The target is a DUF5343 domain-containing protein from Bacillota.

Target sequence: MAVTRNFDYPSFSTLSLETFLKSAAEARPNRVDLTYLTEFVGLPAKNADLLLSGLLTLGFINSDGGVTMEGRLAVSDQTRPSAFGSAFTRVYGEMLVVLLENDEFNLDQVHQFLDARTDLKLSGRQKVAAVFRYLLLNGDREDIKARFSQKKCFAT

Starting minibinder sequence: MREFLEELMSIGERAYERARRLRKRLRGNEGIAEALEKLEEALFDFMQAVKILMLEEREREERERA

Computed backbone of the complex, before any changes:
């Protein structure tokens, strides 16, 4: 029914995502499910479950595990920055609108936002912030900046 | 410090791969396979902790430049 804000932000291990992407770049799967992540990629079951949920949230797989066009872009080194940038702006859009109103954009503000807007404890906030930073660092920064510079301009 | 964190990551990766290979080879022994599965989880958690330290180090460097 209702989805809590805690589940709107991915909190998987970024190592899990890296491991998956390395495997998927070679294997080029059409479908990703728990068996693929545990048996072929080699993730522990706990980490695989969290990553599977995160891949759905990022839009890289469908609800039935089928790899989307954005997922295909994400597994390729050449197009990954674009796919990460698109997922980043979509998933964190609400947070980024708030952060841009303060004219600052750093990890401390991410933690403050999560503390104010979610029920996450410190360890959960750290996990969400790690994914946030990973996507930002590996995403197309000019595309991300352009999207949120446009939002800031229109909002003021 | 970066070289140290990279060494820890390498140690963890090699240990994790070996544990997985052993568990698959010994899957018929429930007790050993269960023990190896727990070792894999711990090694993965260790590697994730090292990755977080690497990201925090990069963030500190970026903040000091600003």
């Amino acid at each position: 029914m209702a989805v809590t804000r805690n589940f709107d932000y991915p909190s998987f291990s970024t190592l899990s995502l890296e491991t998956f992407l390395k495997s998927a770049a070679e294997a080029r799967p059409n479908r990703v499910d728990l068996t693929y992540l545990t048996e072929f990629v080699g993730l522990p079951a706990k980490n695989a479950d969290l990553l599977l949920s995160g891949l759905l949230t990022l839009g890289f797989i469908n609800s039935d595990g089928g790899v989307t066009m954005e997922g295909r872009l994400a597994v390729s080194d050449q197009t990954r920055p674009s796919a990460f940038g698109s997922a980043f702006t979509r998933v964190y859009g609400e947070m980024l609108v708030v952060l841009l109103e303060n004219d600052e954009f750093n990890l401390d503000q991410v933690h403050q936002f999560l503390d104010a807007r979610t029920d996450l404890k410190l360890s959960g906030r750290q996990k969400v912030a790690a994914v946030f930073r990973y996507l930002l660092l590996n995403g197309d920064r000019e595309d991300i900046k352009a999207r949120f510079s446009q939002k800031k301009c229109f909002a003021t | 410090m970066r070289e140290f964190l990279e060494e820890l990551m390498s140690i963890g990766e090699r240990a994790y791969e070996r544990a997985r290979r052993l568990r698959k080879r010994l899957r018929g022994n429930e007790g050993i396979a269960e023990a190896l599965e727990k070792l894999e989880e711990a090694l993965f958690d260790f590697m994730q902790a090292v990755k977080i330290l690497m990201l925090e180090e990069r963030e500190r460097e970026e903040r000091e430049r600003a």

All structures and outcomes are computed rather than measured, so each statement about binding is a prediction drawn from a modelled interface.

Grafting tyrosine 16 to aspartate and aspartate 45 to methionine onto the starting binder loosens its predicted grip on the target. The mutations lie in the first and second helices, respectively. Neither design can be placed reliably on the target, so contacts cannot explain the difference, and the starting design remains the running best.

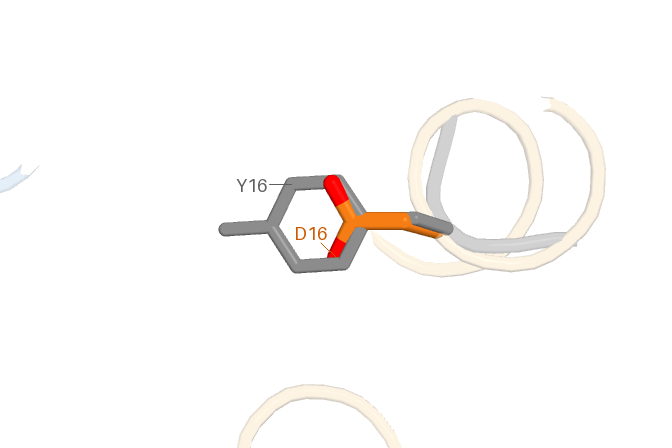
Tyrosine 16 to aspartate, with the old binder laid onto the new pose, the old side chain gray and the new one orange; target residues, otherwise blue, are too distant to appear. The close-ups each come from a single predicted structure, whose polar contacts are dashed; the discussion ignores those that don't recur across predictions.

With lysine 51 to leucine, in the second helix, the binder is predicted to outperform the running best. It now adopts a defined position, with its Leu51 against target Leu15. Replacing a charged side chain with a nonpolar one probably suits this hydrophobic neighbour, and the mutation is carried forward.

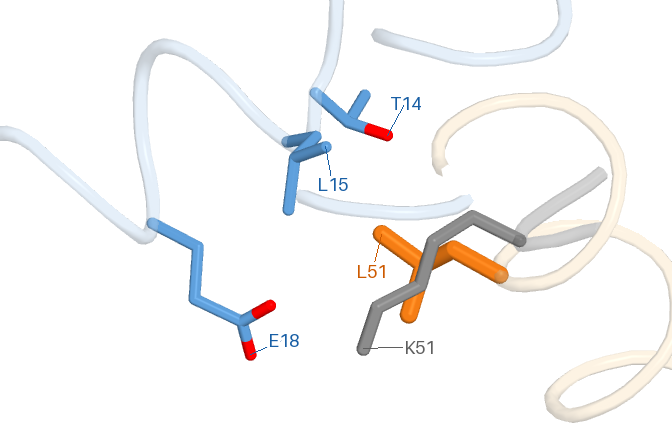
Lysine 51 to leucine, with target Thr14, Leu15 and Glu18.

With glutamate 40 to isoleucine and leucine 55 to alanine in place, the binder is expected to bind worse. In the running best, these second-helix residues only graze target Pro44 and Tyr134, respectively, yet the variant has no dependable placement. Alanine may be too short to reach the aromatic ring, although the effects of the two mutations cannot be separated. Neither is kept.

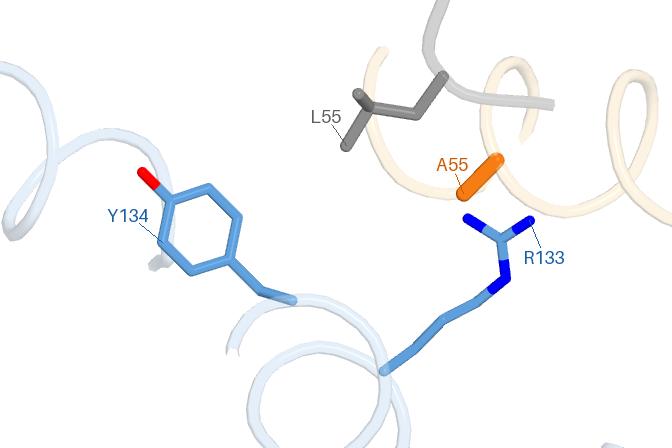
Leucine 55 to alanine, with target Arg133 and Tyr134.

The variant carrying phenylalanine 44 to histidine and glutamine 48 to valine is a far weaker binder in prediction. In the running best, Phe44 on the second helix rests against target Leu15, Ser16, Leu43, Pro44 and Asn47. One turn along, binder Gln48 hydrogen bonds to target Ser13 and Thr14 and to the backbone of Thr14 and Leu15. Histidine is more polar than phenylalanine, and a valine side chain cannot form those bonds, so either could explain why this discarded variant lacks a settled position.

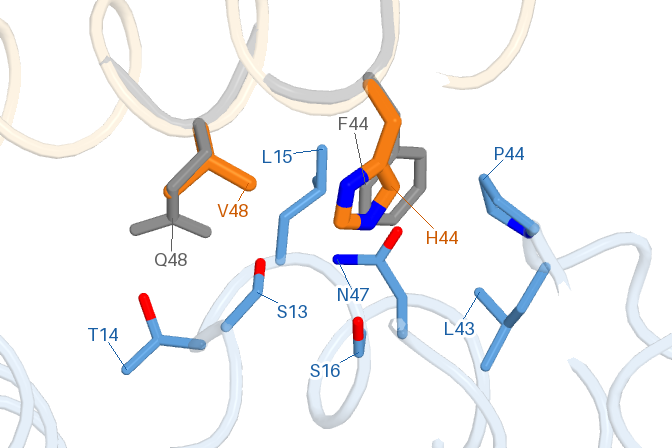
Phenylalanine 44 to histidine and glutamine 48 to valine, laid onto the earlier pose near target Ser13, Thr14, Leu15 and Pro44.

Introducing glutamate 41 to serine and methionine 47 to leucine greatly loosens the modelled grip, and both are dropped. Beforehand, binder Glu41 brushes target Pro44 and Lys46, while binder Met47 lies against target Leu15; afterwards, the placement is uncertain. Branched leucine may fit less well than flexible methionine, or the lost negative charge may matter near the target lysine.

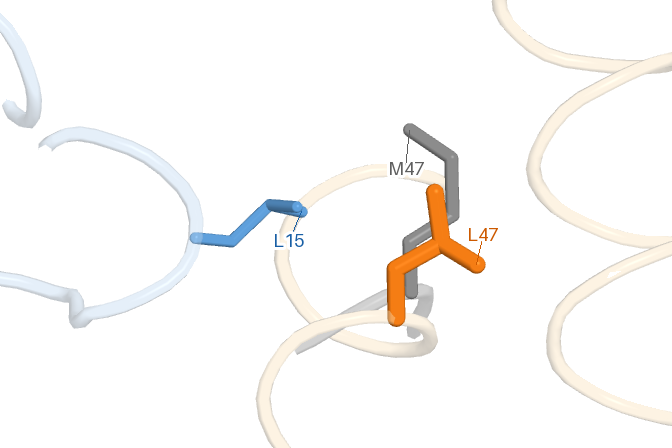
Methionine 47 to leucine, with target Leu15.

With arginine 20 to tyrosine and glutamate 59 to lysine, the binder is predicted to fall far short of the running best. Binder Arg20 had reached from the first helix to hydrogen bond with the backbone of target Gly42, and binder Glu59 had formed a salt bridge with target Arg133 while touching Leu137. The variant has no reliable binding mode and is set aside. Tyrosine may miss the backbone bond, and lysine may be repelled by the target arginine.

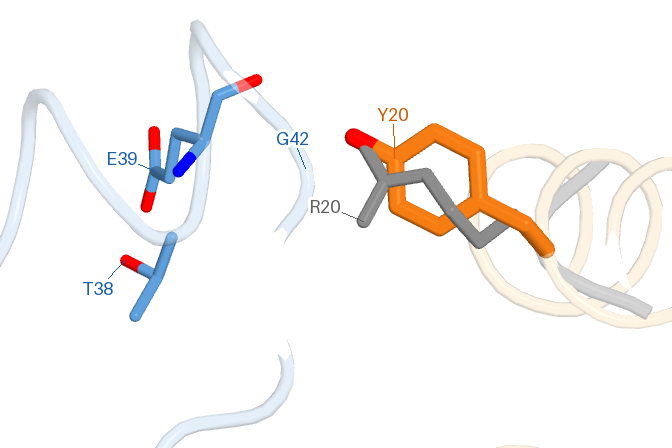
Arginine 20 to tyrosine, laid onto the earlier pose beside target Thr38, Glu39 and Gly42.

Once glutamate 41 to arginine and phenylalanine 44 to leucine are in place, much poorer binding is expected. The complex can no longer be modelled with confidence. Arginine would bring a positive charge near target Lys46, while leucine would cover less of the patch around target Leu15 and Pro44. Either could be responsible, and neither is retained.

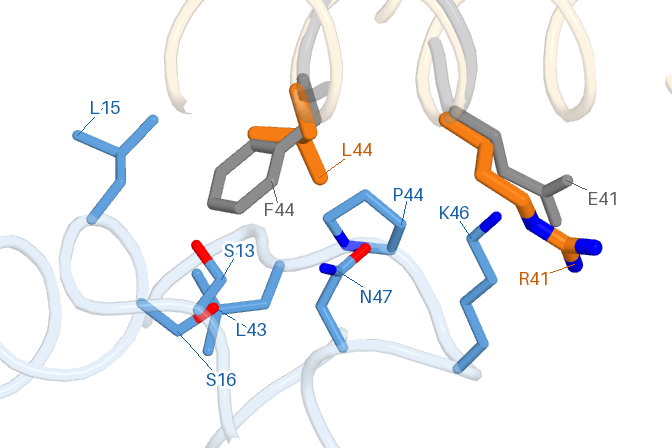
Phenylalanine 44 to leucine and glutamate 41 to arginine, laid onto the earlier pose near target Leu15, Pro44 and Lys46.

The variant combining glutamate 56 to aspartate and glutamate 59 to leucine is predicted to be a stronger binder. Late in the second helix, binder Asp56 preserves the salt bridge with target Arg133 despite its shorter reach. Binder Leu59 gives up the glutamate's bridge to that arginine and only skims target Arg133, Leu137 and Arg141. A single acidic partner may be enough here, but the contacts do not clearly explain the gain. Both mutations enter the running best.

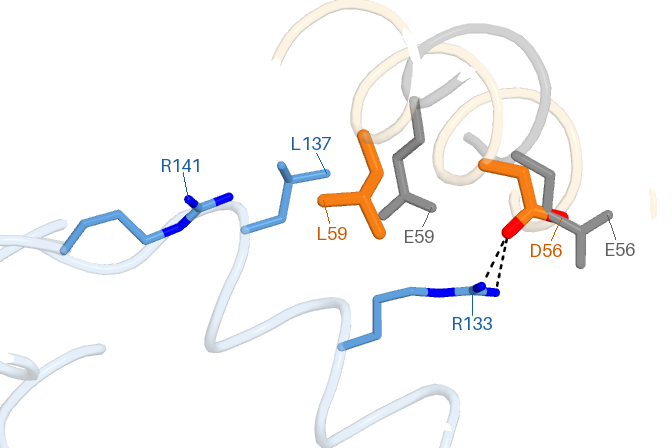
Glutamate 59 to leucine and glutamate 56 to aspartate, with target Arg133, Leu137 and Arg141.

Grafting phenylalanine 44 to leucine and leucine 51 to lysine onto the new running best sharply weakens its predicted hold. Both original residues touch target Leu15, and binder Leu51 also meets target Thr14. Shrinking one and charging the other probably erodes this hydrophobic contact. The variant finds no convincing position and is discarded.

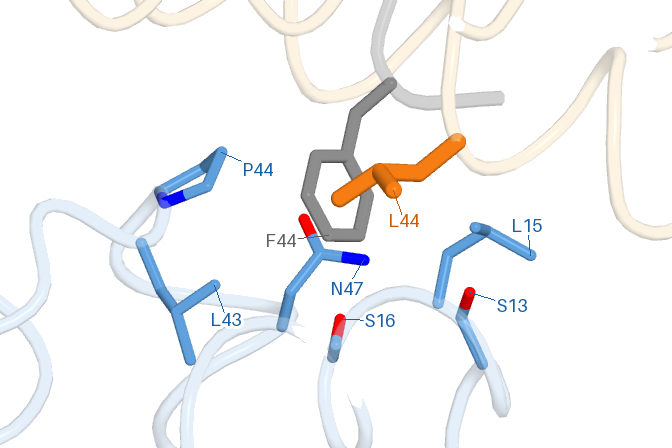
Phenylalanine 44 to leucine, with target Leu15, Ser16, Leu43, Pro44 and Asn47.

With glutamate 41 to aspartate and phenylalanine 44 to leucine, the binder is predicted to underperform the running best by a wide margin. Its placement is again unresolved, and the pair is dropped. Because aspartate keeps the charge at a position that only grazes target Pro44 and Lys46, suspicion falls on the lost aromatic ring, though this variant does not isolate it.

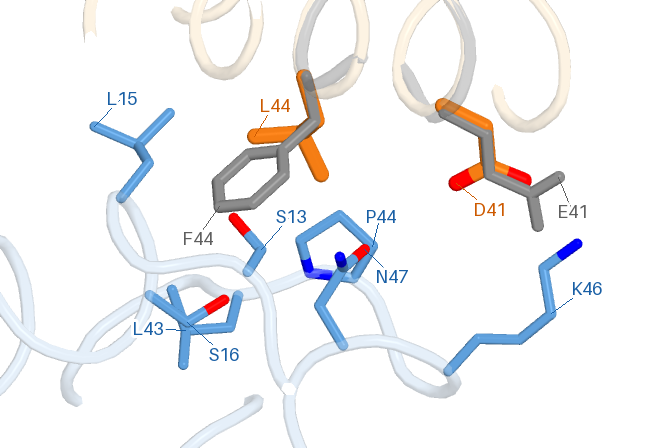
Phenylalanine 44 to leucine and glutamate 41 to aspartate, laid onto the earlier pose near target Leu15, Pro44 and Lys46.

With isoleucine 32 to alanine in place, the binder is expected to bind about as well as before. Neither side chain at this second-helix position makes lasting contact with the target, which probably explains the tolerance. The running best keeps Ile32.

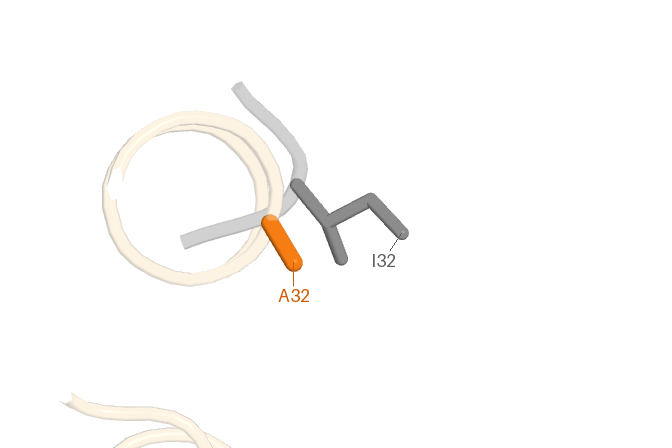
Isoleucine 32 to alanine, with no target residue near enough to draw.

The variant bearing leucine 51 to histidine and alanine 66 to glutamine is a far stronger binder in prediction. Binder His51 retains the leucine's contacts with target Thr14 and Leu15, extends to Glu18 and Tyr134, and hydrogen bonds to Thr14 and Glu18. Its ring appears well suited to a site that mixes nonpolar surface with polar groups. Binder residue 66, in the terminal loop, has no persistent target contact in either form, so histidine is the likelier cause, although it is not tested alone. Both mutations are carried forward.

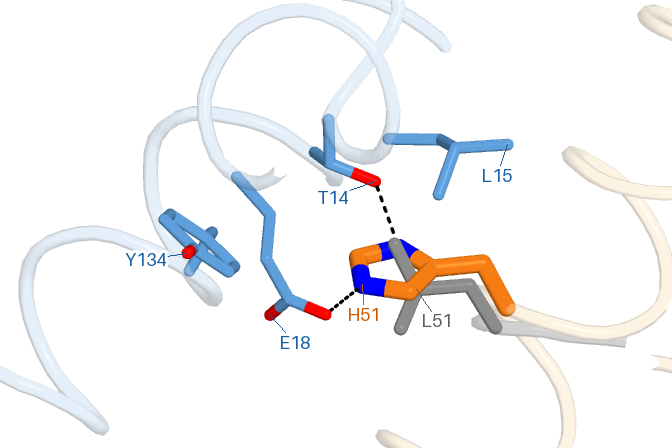
Leucine 51 to histidine, with target Thr14, Leu15, Glu18 and Tyr134.

Adding phenylalanine 44 to tyrosine and glutamine 48 to glutamate loosens the computed grip. Binder Tyr44 gains a hydrogen bond to target Ser16 but loses contact with Leu43. Binder Glu48 bonds to target Ser13 and Asn47 in place of Thr14 and the backbone of Thr14 and Leu15, perhaps because glutamate lacks the amide's hydrogen bond donor. The new bonds apparently fail to offset the losses, and neither mutation is kept.

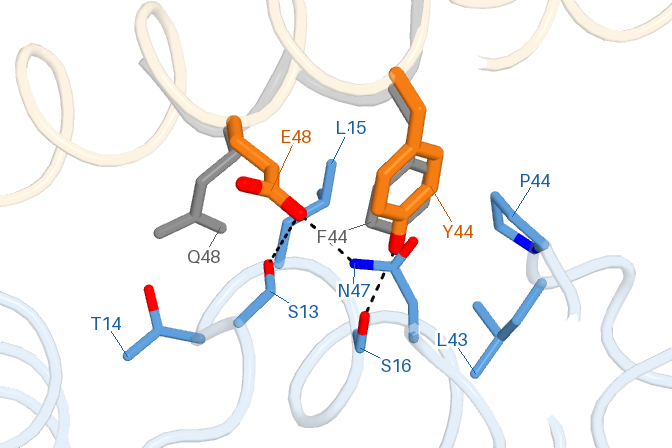
Phenylalanine 44 to tyrosine and glutamine 48 to glutamate, with target Ser13, Thr14, Leu15, Ser16, Leu43 and Asn47.

Assessed alone, phenylalanine 44 to leucine is predicted to perform far below the running best. Binder Leu44 still meets target Leu15, Pro44 and Asn47, but no longer Ser16 or Leu43, and the binder shifts. Its Tyr16 loses a hydrogen bond to the target Gly42 backbone and contact with Pro44, while its Arg20 loses a bond to the target Thr38 backbone. In exchange, binder Arg23 bonds to the target Gly42 backbone, and binder Glu37 touches target Pro44 and bonds to the Ala45 backbone. The phenylalanine, which is retained, thus seems both to fill its site and to keep the first helix in register.

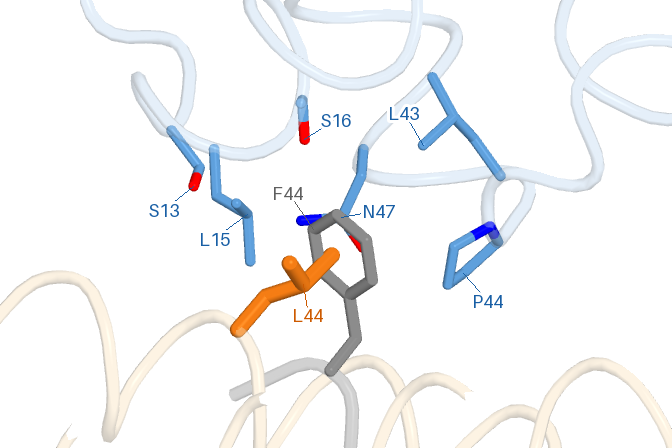
Phenylalanine 44 to leucine, with target Leu15, Ser16, Leu43, Pro44 and Asn47.

With histidine 51 to arginine and leucine 59 to phenylalanine in place, the binder is expected to bind much worse. Binder Arg51 forms a salt bridge with target Glu18 but loses the histidine's contacts with Thr14, Leu15 and Tyr134. Binder Leu59 lies against target Phe105 in the running best, whereas Phe59 meets target Leu107, Arg133, Leu136 and Leu137. Binder Arg20 also gains a bond to the target Glu39 backbone. Losing the histidine's fit plausibly outweighs these additions, and the pair is dropped.

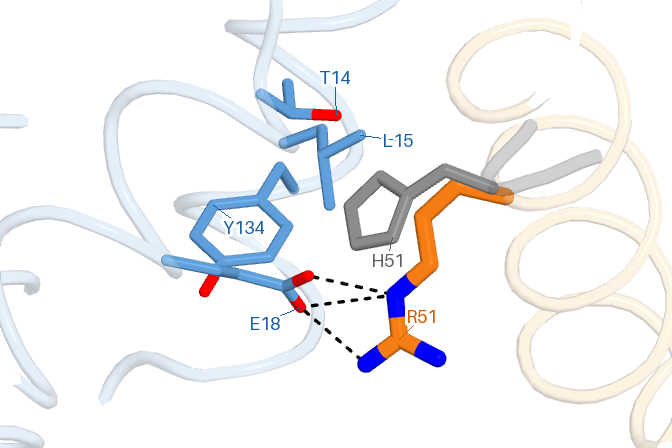
Histidine 51 to arginine, with target Thr14, Leu15, Glu18 and Tyr134.

The variant with histidine 51 to leucine and arginine 58 to lysine is predicted to be a far weaker binder. Binder Leu51 touches only target Leu15 and cannot supply the hydrogen bonds to Thr14 and Glu18. Binder Arg58 had lain along target Leu137 and hydrogen bonded to Asn138, whereas the shorter lysine scarcely reaches Asn138. Both losses may contribute, and the running best stands.

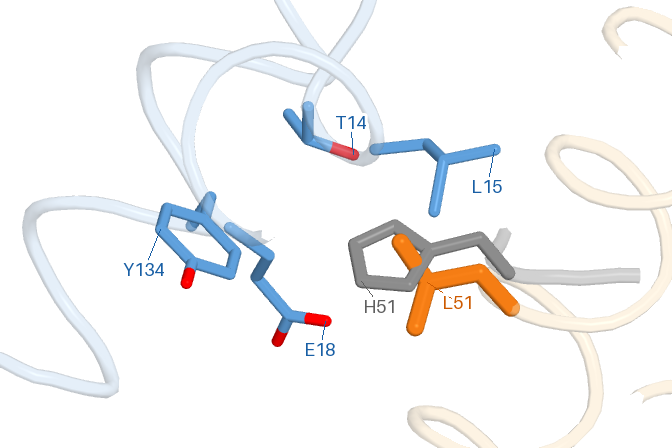
Histidine 51 to leucine, with target Thr14, Leu15, Glu18 and Tyr134.

Grafting glutamate 62 to aspartate onto the running best leaves its predicted grip essentially unchanged. Either acid, near the end of the second helix, forms a salt bridge with target Arg141, suggesting that this pairing tolerates a shorter side chain. The binder keeps Glu62.

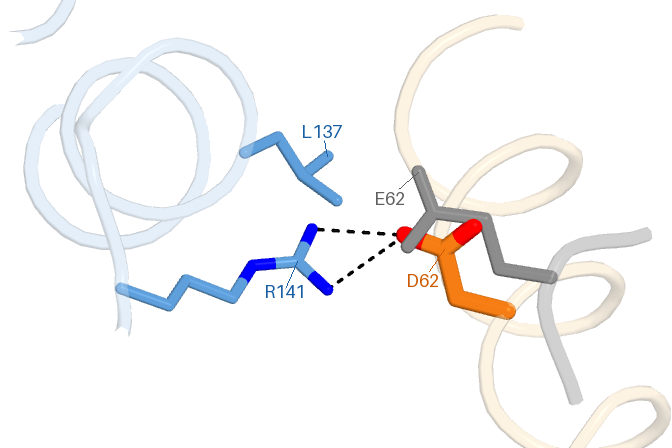
Glutamate 62 to aspartate, with target Leu137 and Arg141.

The best design overall carries lysine 51 to histidine, glutamate 56 to aspartate, glutamate 59 to leucine and alanine 66 to glutamine. Its interface is confidently modelled, and it is predicted to bind far better than the starting design.

Final sequence: MREFLEELMSIGERAYERARRLRKRLRGNEGIAEALEKLEEALFDFMQAVHILMLDERLREERERQ

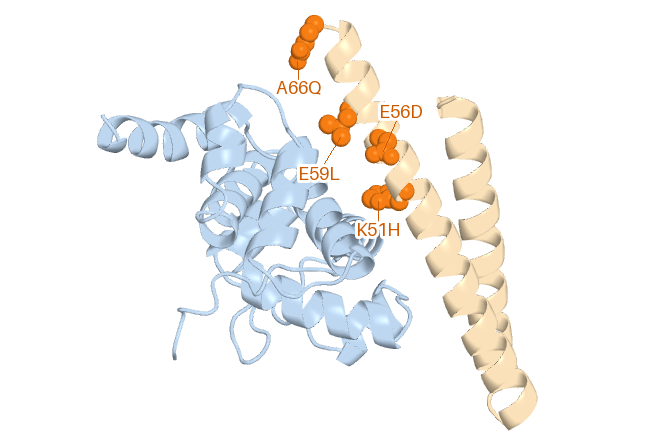
The final complex, with the target pale blue, the binder pale orange and side chains that differ from the start as orange spheres.

The predictions favor a binder whose second helix covers target Leu15 and hydrogen bonds to the polar groups around it. At binder position 44 they favor phenylalanine, reaching target Leu43 and Pro44. At position 48 they support glutamine, bonded to target Thr14 and the adjacent backbone, although it is only ever changed alongside position 44. At position 51, leucine improves on lysine, and the best design has histidine, which combines ring contact with bonds to target Thr14 and Glu18.

Around this core, binder Tyr16 and Arg20 bond to the target backbone at Gly42 and Thr38, and acids at binder positions 56 and 62 pair with target Arg133 and Arg141. Binder Leu55 and Leu59 offer nonpolar surface to target Tyr134 and Phe105, while binder Arg58 engages target Leu137 and Asn138. The individual worth of these outer contacts is less certain. The predictions most clearly disfavor leucine at binder position 44 and long, positively charged side chains at 51, and they caution against trading close fit in the core for a new salt bridge or hydrogen bond.